# Substitutions in a minibinder for a Ramlibacter response regulator

The target is a DNA-binding response regulator from an unclassified Ramlibacter, possibly just one domain of it.

Target sequence: MAAAGLPAHAAQVSIRIALVDDHTQFRNYLADVLSRQPGLSVVMQAADGVAAAHALNALPPGGLPDVVLMDVDMPRGGGIAATRRIAREHVGLRIIALSMHDDPRLCDAMREAGACAHVLKSEPLPVLLAAVRGSAI

Starting binder sequence: MSAVDRMSISDQFELYKLLKEAEAKSEDYVDPAPVARKYMKLNGIDVNDEEVFDELEEALEEFLR

Backbone model:
Amino acid sequence: MAAAGLPAHAAQVSIRIALVDDHTQFRNYLADVLSRQPGLSVVMQAADGVAAAHALNALPPGGLPDVVLMDVDMPRGGGIAATRRIAREHVGLRIIALSMHDDPRLCDAMREAGACAHVLKSEPLPVLLAAVRGSAI
Amino acid sequence: MSAVDRMSISDQFELYKLLKEAEAKSEDYVDPAPVARKYMKLNGIDVNDEEVFDELEEALEEFLR
């Protein structure tokens, strides 16, 4: 009977975040503030949806992030197309849309593409943190 | 609730950019007070509004932690 003392645990898993945003300064800001949060880590960054999809597909098994933050303000409608592709290629991967504008049609399109939440850049950071942690569905 | 928690993501990013500009110009500790005043001036906020100044300074101190 090897009942050592209770482990202080270690079962608290970091939520692994991928950032997809073509605005380099904003992406750096998000990486900085998210990395400071307890239980969160930024494990991948990509400047566009095609690069994001390729990077996700190149990861080893078990190396996938838990959450993708997808900036839908990227040009050429890239956020919707990227979301649809990534959701299809990685079933169960949570994709959170992040956008400047409260546009119900954009919100609906992202949901139909497979996003599980949509956060506005006009909202406070805790709203994004709740979505990342799974509280905002 | 902290001052950072009340700021929109967009507003926090603007403040963050000003802090990073100040850090790039300094070899030493960056004083948050002048960064907060600059943010207020650039955004048309009354620079004598001490409540807003205090909130911005607190937000910057959280970035510096």

Every structure and binding outcome here is a computed prediction, and none has been measured in an assay.

## The binder's N-terminal loop

Round 1 tries M7H, and the predicted effect on binding is unfavorable. In this loop of the binder, methionine only grazes the target's E123, P124 and L125, and histidine grazes just the last two. Elsewhere, the binder's I9 leaves target P124, its Q12 loses a hydrogen bond to target Y29, and its R65 comes near the like-charged target R36. The cost may lie in these indirect shifts. We keep the starting design as the baseline.

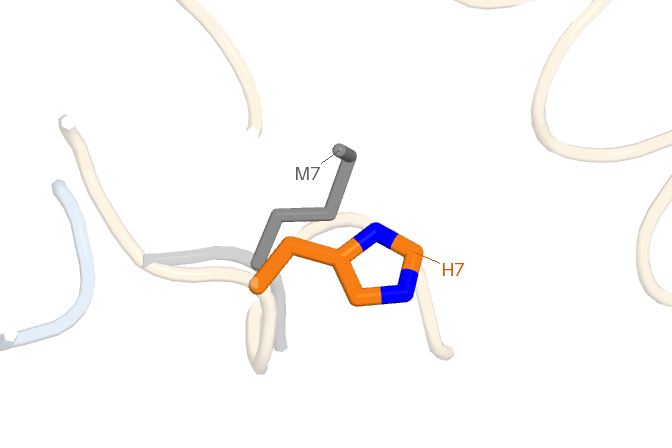
M7H, with the old side chain gray and the new one orange; target residues are blue in these close-ups, though none is near enough to draw here. Only one of the repeated predictions is pictured each time, with dashes for its possible hydrogen bonds; the description keeps to bonds found in a majority of the models.

In round 2, as a result of A3F and D5E, the design gains predicted affinity. Position 3 has no lasting contact with the target before or after. D5 rests against target P126, whereas the longer glutamate just skims P124 and P126. The binder's K17 reaches target Q25, but its I9, Y16 and F63 each give up a contact. None of this explains the gain or tells us which substitution is responsible. Both enter the baseline.

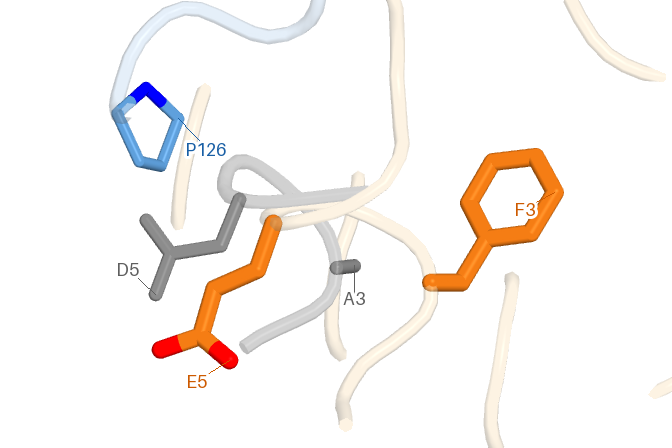
D5E and A3F, shown with target P126.

Round 3 brings S8W and R65K, after which predicted binding is essentially unchanged. Serine 8 lies against target S122. Tryptophan keeps that contact, adds a hydrogen bond to the S122 backbone and extends to E123. At the binder's far end, lysine loses the faint touch that R65 has with target R36. The added contacts bring no net benefit in this pairing, so neither substitution is kept.

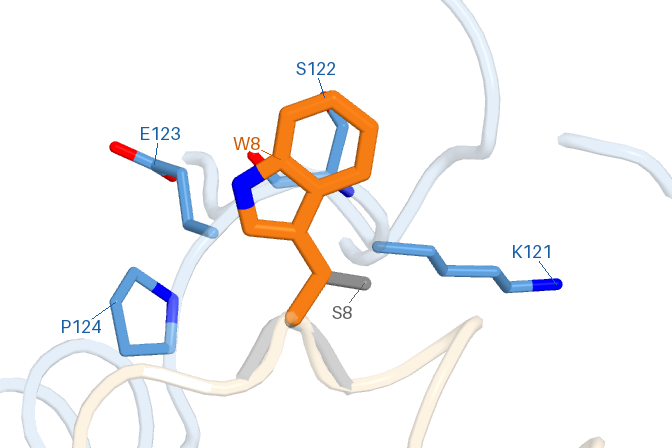
S8W beside target K121, S122, E123 and P124.

## The first helix and the loop leading into it

For round 4, the call on Y16W is a gain in predicted binding. Tyrosine 16, in the binder's first helix, leans on target Y29. Tryptophan retains Y29, spreads onto N28 and forms a hydrogen bond with D32. Its broader ring and its NH donor plausibly suit a helix face that offers both an aromatic ring and a carboxylate.

The neighbors adjust too. The binder's K20 forms a salt bridge with target D32, and the backbone of its F63 regains a hydrogen bond to target R36. Binder contacts from Q12 and F63 to target Y29, and from K17 to target Q25, are reduced or lost. W16 joins the baseline.

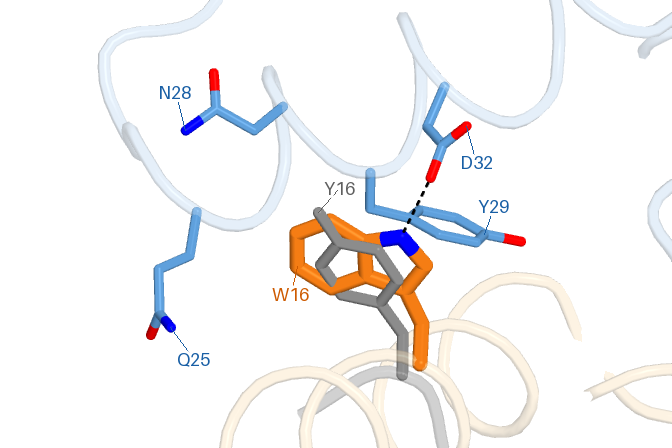
Y16W among target Q25, N28, Y29 and D32.

Round 5 tests M7Y, and the modelled effect is strongly unfavorable. Tyrosine brushes the same target residues as methionine, E123, P124 and L125, and the only contact lost is between the binder's F63 and target D32. That hardly accounts for so large a drop. Since histidine also fares poorly, this loop may accommodate a flexible chain better than a ring. M7 stays.

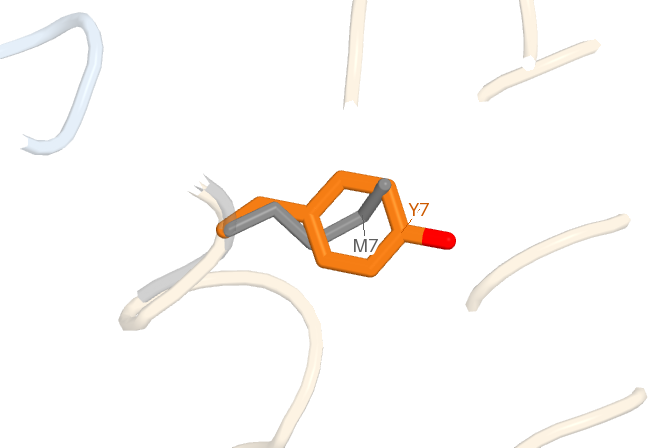
M7Y, with no target residue near enough to be drawn.

With F13W and R65E in round 6, a great deal of predicted affinity is lost. F13, in the first helix, nestles among target H23, Q25, F26 and Y29, and tryptophan reaches the same residues. Glutamate 65, like the arginine it replaces, only skims target R36. The binder's I9, however, comes away from target L125. The bulkier ring may be displacing its neighbor, though we cannot separate that from the charge reversal. We drop both.

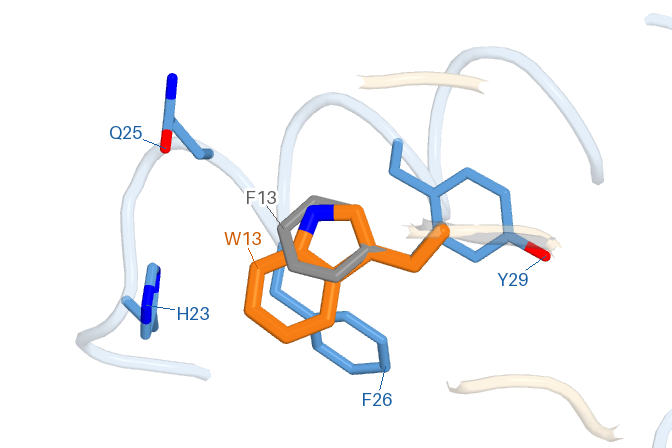
F13W with target H23, Q25, F26 and Y29.

## The start of the first helix and its target pocket

After I9V in round 7, predicted binding is about the same. Isoleucine 9 tucks in among target F26, K121, L125 and L128, while its backbone forms hydrogen bonds with the backbones of K121 and E123. Valine preserves all of this, and the binder's Q12 now touches target L125. This largely hydrophobic pocket seems to tolerate one carbon fewer. The baseline retains isoleucine.

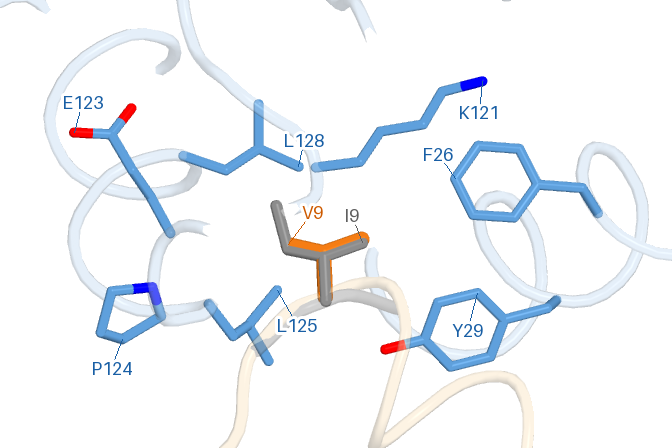
I9V surrounded by target F26, Y29, K121, E123, P124, L125 and L128.

Round 8 combines I9M with E14K, and the computed call is no change. Methionine gives up target F26 but holds on to K121, L125, L128 and the backbone hydrogen bonds. Position 14 stays clear of the target with either charge. Again, a different nonpolar chain appears able to serve at position 9, but neither substitution is carried forward.

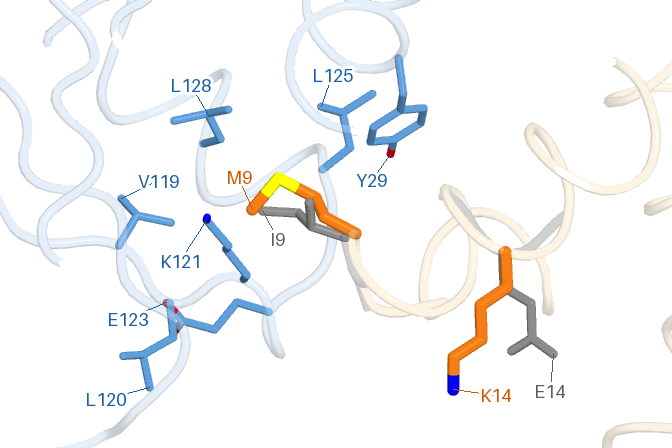
I9M and E14K, with target Y29, V119, L120, K121, E123, L125 and L128.

## The target's helix face and the loop beside it

Round 9 pairs F13M with F63H, and the predicted effect is heavily unfavorable. Methionine 13 keeps target F26 and Y29 but no longer reaches H23 or Q25. In the binder's third helix, F63 lies against target D32 and V33, with a backbone hydrogen bond to R36. Histidine retains only a glancing touch on R36. Two patches of contact shrink together, so either could be responsible. Both phenylalanines stay.

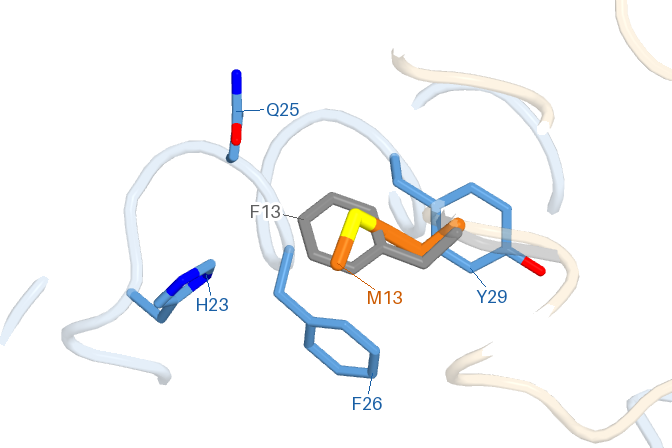
F13M beside target H23, Q25, F26 and Y29.

As a result of I9L and E23D in round 10, predicted affinity is neither gained nor lost. Leucine behaves much like methionine, releasing target F26 while keeping K121, L125, L128 and the backbone bonds. The binder's position 23 does not engage the target as either acid. The baseline stands.

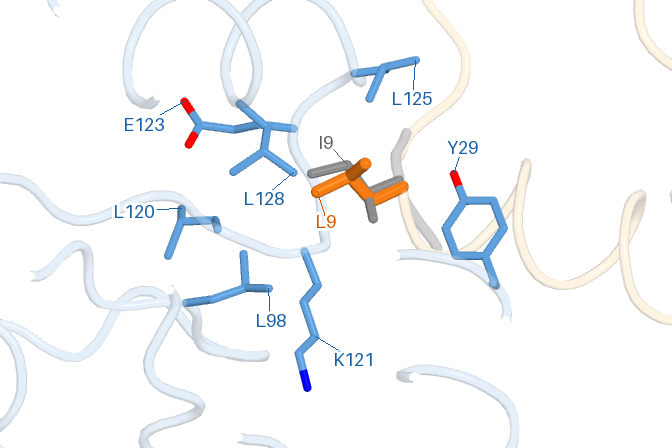
I9L with target Y29, L98, L120, K121, E123, L125 and L128.

Following Q12E in round 11, modelled binding holds about level. Glutamine 12 rests on target Y29, and glutamate does the same while adding a hydrogen bond to it. A carboxylate is a natural partner for a tyrosine hydroxyl, but the cost of shedding water from a charge may offset the benefit. We keep Q12.

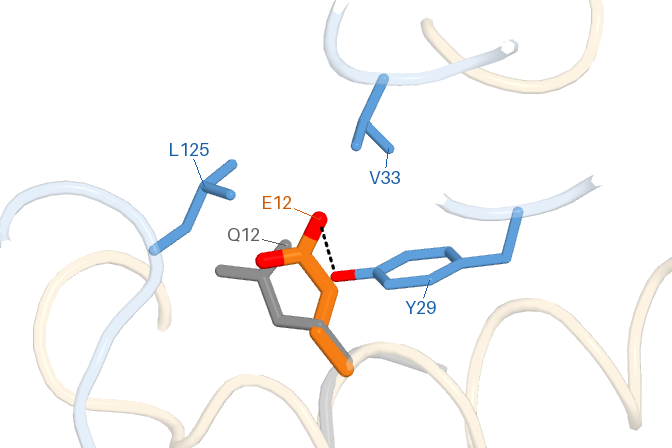
Q12E near target Y29, V33 and L125.

In round 12, the call for I9L with F13H is a predicted loss. Leucine keeps all of isoleucine's contacts this time and adds target P124. Histidine 13 loses target H23, remains against Q25, F26 and Y29, and makes hydrogen bonds to the backbones of Q25 and F26. Because leucine is tolerated in round 10, histidine is the likelier cause: polar bonds may be poor compensation for a hydrophobic ring. The pair is set aside.

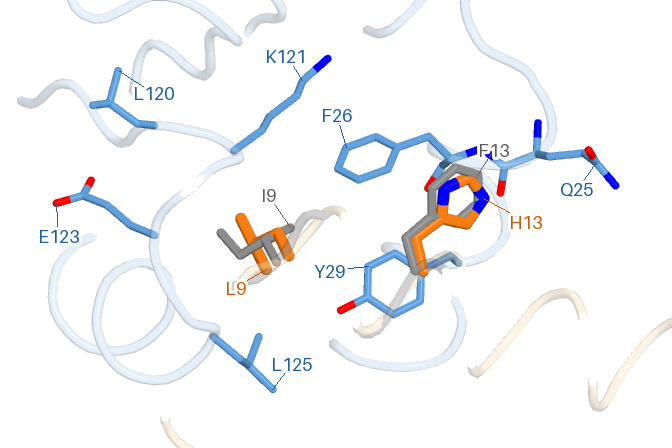
I9L and F13H with target Q25, F26, Y29, L120, K121, E123 and L125.

Round 13 tries S10T with F13H, and the computed effect is unfavorable. Serine 10 bonds to the backbone of target K121 through both its own backbone and its hydroxyl. Threonine keeps the backbone bond and trades the other for contact with target M100 and K121. Histidine 13 now touches only target F26 and Y29. Two losses sharing F13H strengthen the suspicion against it, and the baseline is unchanged.

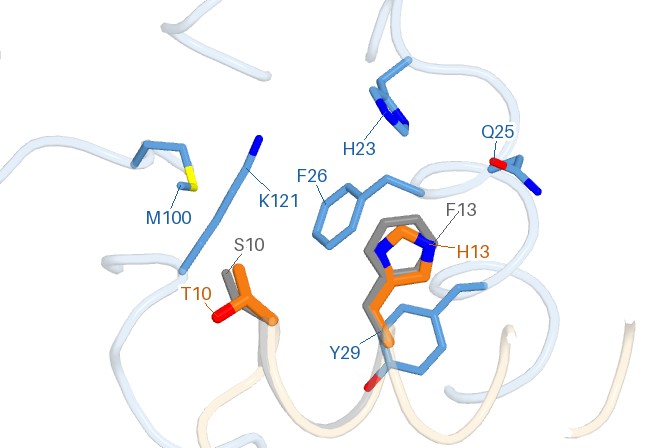
F13H and S10T with target H23, Q25, F26, Y29, M100 and K121.

## The binder's first and third helices

Through I9L and A59L in round 14, the design gains predicted affinity. Leucine 9 again lets go of target F26 and keeps K121, L125, L128 and the backbone bonds, while the binder's Q12 recovers its hydrogen bond to target Y29. Position 59, in the third helix, makes no persistent target contact as alanine or leucine.

The same changes around position 9 bring no gain in round 10, so the contacts do not explain this result. L59 might steady the binder's own fold, but neither substitution is tested alone. Both enter the baseline.

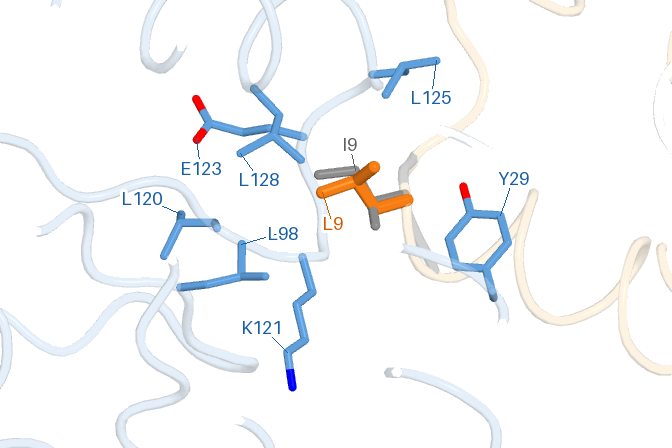
I9L among target Y29, L98, L120, K121, E123, L125 and L128.

After F63R in round 15, predicted binding is sharply reduced. The backbone hydrogen bond to target R36 survives, but the contact with V33 disappears. Arginine replaces a hydrophobic ring with a positive charge, in the neighborhood of the target's own arginine. Together with round 9, this suggests that position 63 needs a nonpolar surface to set against V33. F63 remains.

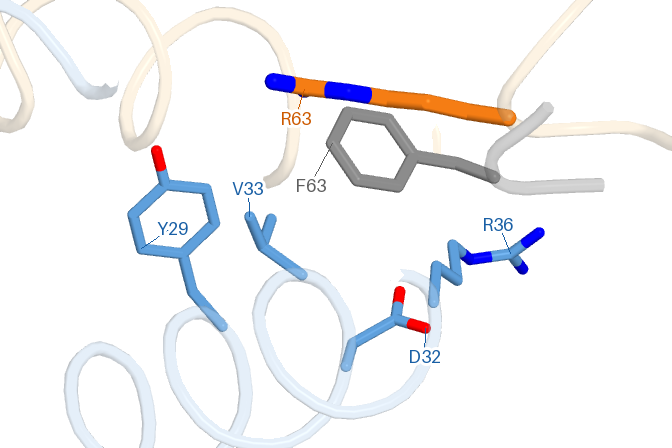
F63R near target Y29, D32, V33 and R36.

## Where the binder's loop meets its first helix

The call for round 16, E5L with S10T, is no change in predicted binding. Leucine 5 only grazes target P124 and P126, as glutamate does. Threonine 10 again exchanges its side-chain hydrogen bond for contact with target M100 and K121, and the backbone of the binder's R65 picks up a bond to target R36. The exchange at position 10 looks roughly even. Neither substitution is adopted.

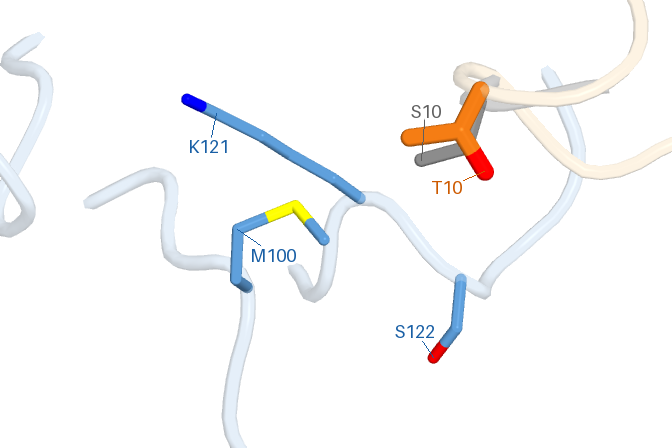
S10T beside target M100, K121 and S122.

Round 17 puts S10T together with Q12E, and the modelled effect is neutral. Threonine makes the same trade as before, and glutamate reproduces glutamine's contact and hydrogen bond with target Y29. The binder's F13 slips off target H23 without an evident net cost. Threonine's tolerance here also points to histidine as the problem in round 13. The baseline holds.

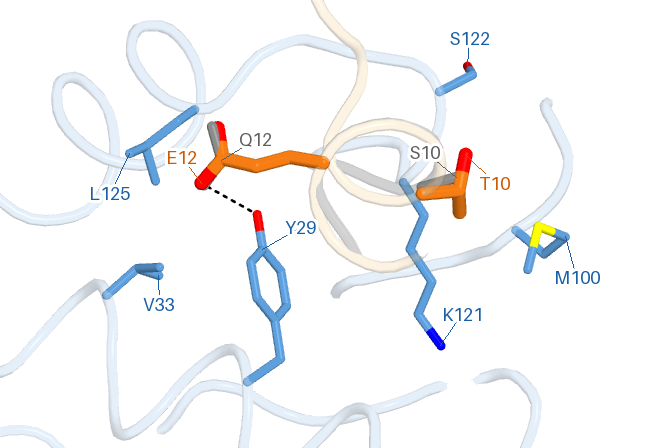
Q12E and S10T with target Y29, V33, M100, K121, S122 and L125.

With R6I and L9Q in round 18, predicted affinity falls steeply. Position 6 just brushes target P124 with either side chain. Glutamine 9 keeps the backbone bonds and adds side-chain hydrogen bonds to the backbones of target L120 and E123. It still touches K121 and L128, but loses L125. A polar amide in a pocket that accepts several nonpolar chains is the likely problem, although R6I may contribute. We keep neither.

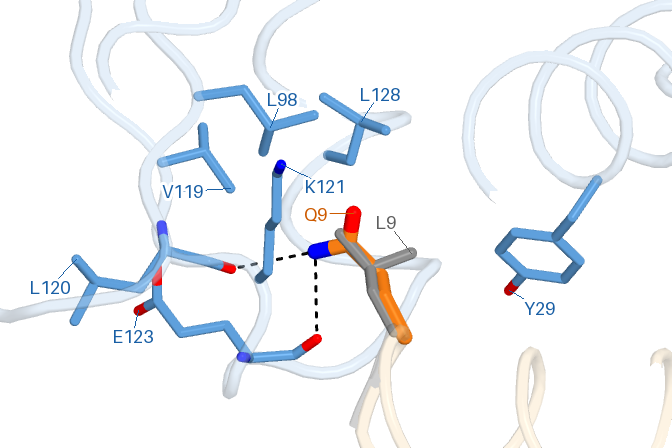
L9Q among target Y29, L98, V119, L120, K121, E123 and L128.

## What the target asks of a binder

The best design is the baseline from round 14, carrying A3F, D5E, I9L, Y16W and A59L. It is predicted to bind far better than the starting design, with a confidently modelled interface.

Final binder sequence: MSFVERMSLSDQFELWKLLKEAEAKSEDYVDPAPVARKYMKLNGIDVNDEEVFDELEELLEEFLR

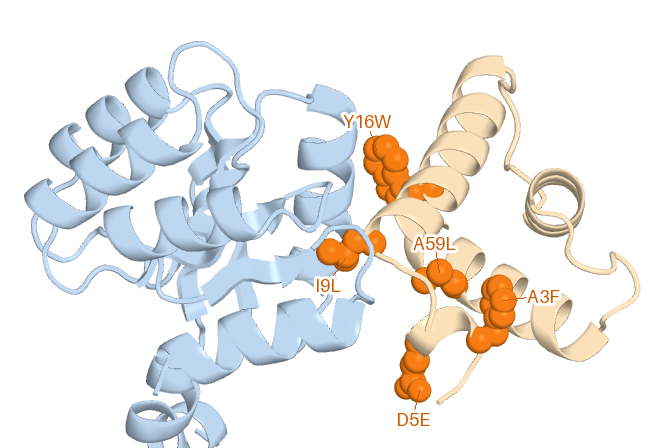
The final complex, with the target pale blue, the binder pale orange and the side chains that differ from the start as orange spheres.

The predictions favor a binder that grips both a target loop and a target helix. Along the loop, the binder's S8 rests on target S122, and the backbone at positions 9 and 10 pairs with target K121 and E123. Position 9 suits a nonpolar chain against target L125 and L128, whether leucine, isoleucine, valine or methionine. Position 10 accepts serine or threonine.

Along the helix, the predictions favor phenylalanine at binder position 13, against target H23, Q25, F26 and Y29. Tryptophan at 16, spanning target N28, Y29 and D32, is the only gain traced to a single substitution. Glutamine or glutamate at 12 can bond to target Y29. Phenylalanine at 63 covers target V33, while the backbone at 62 and 63 bonds to target R36.

They disfavor histidine or tyrosine at binder position 7 and arginine at 63. On evidence from paired substitutions only, they also argue against histidine at 63, glutamine at 9, and tryptophan, methionine or histidine at 13. Extra hydrogen bonds do not appear to make up for lost hydrophobic contact at this interface.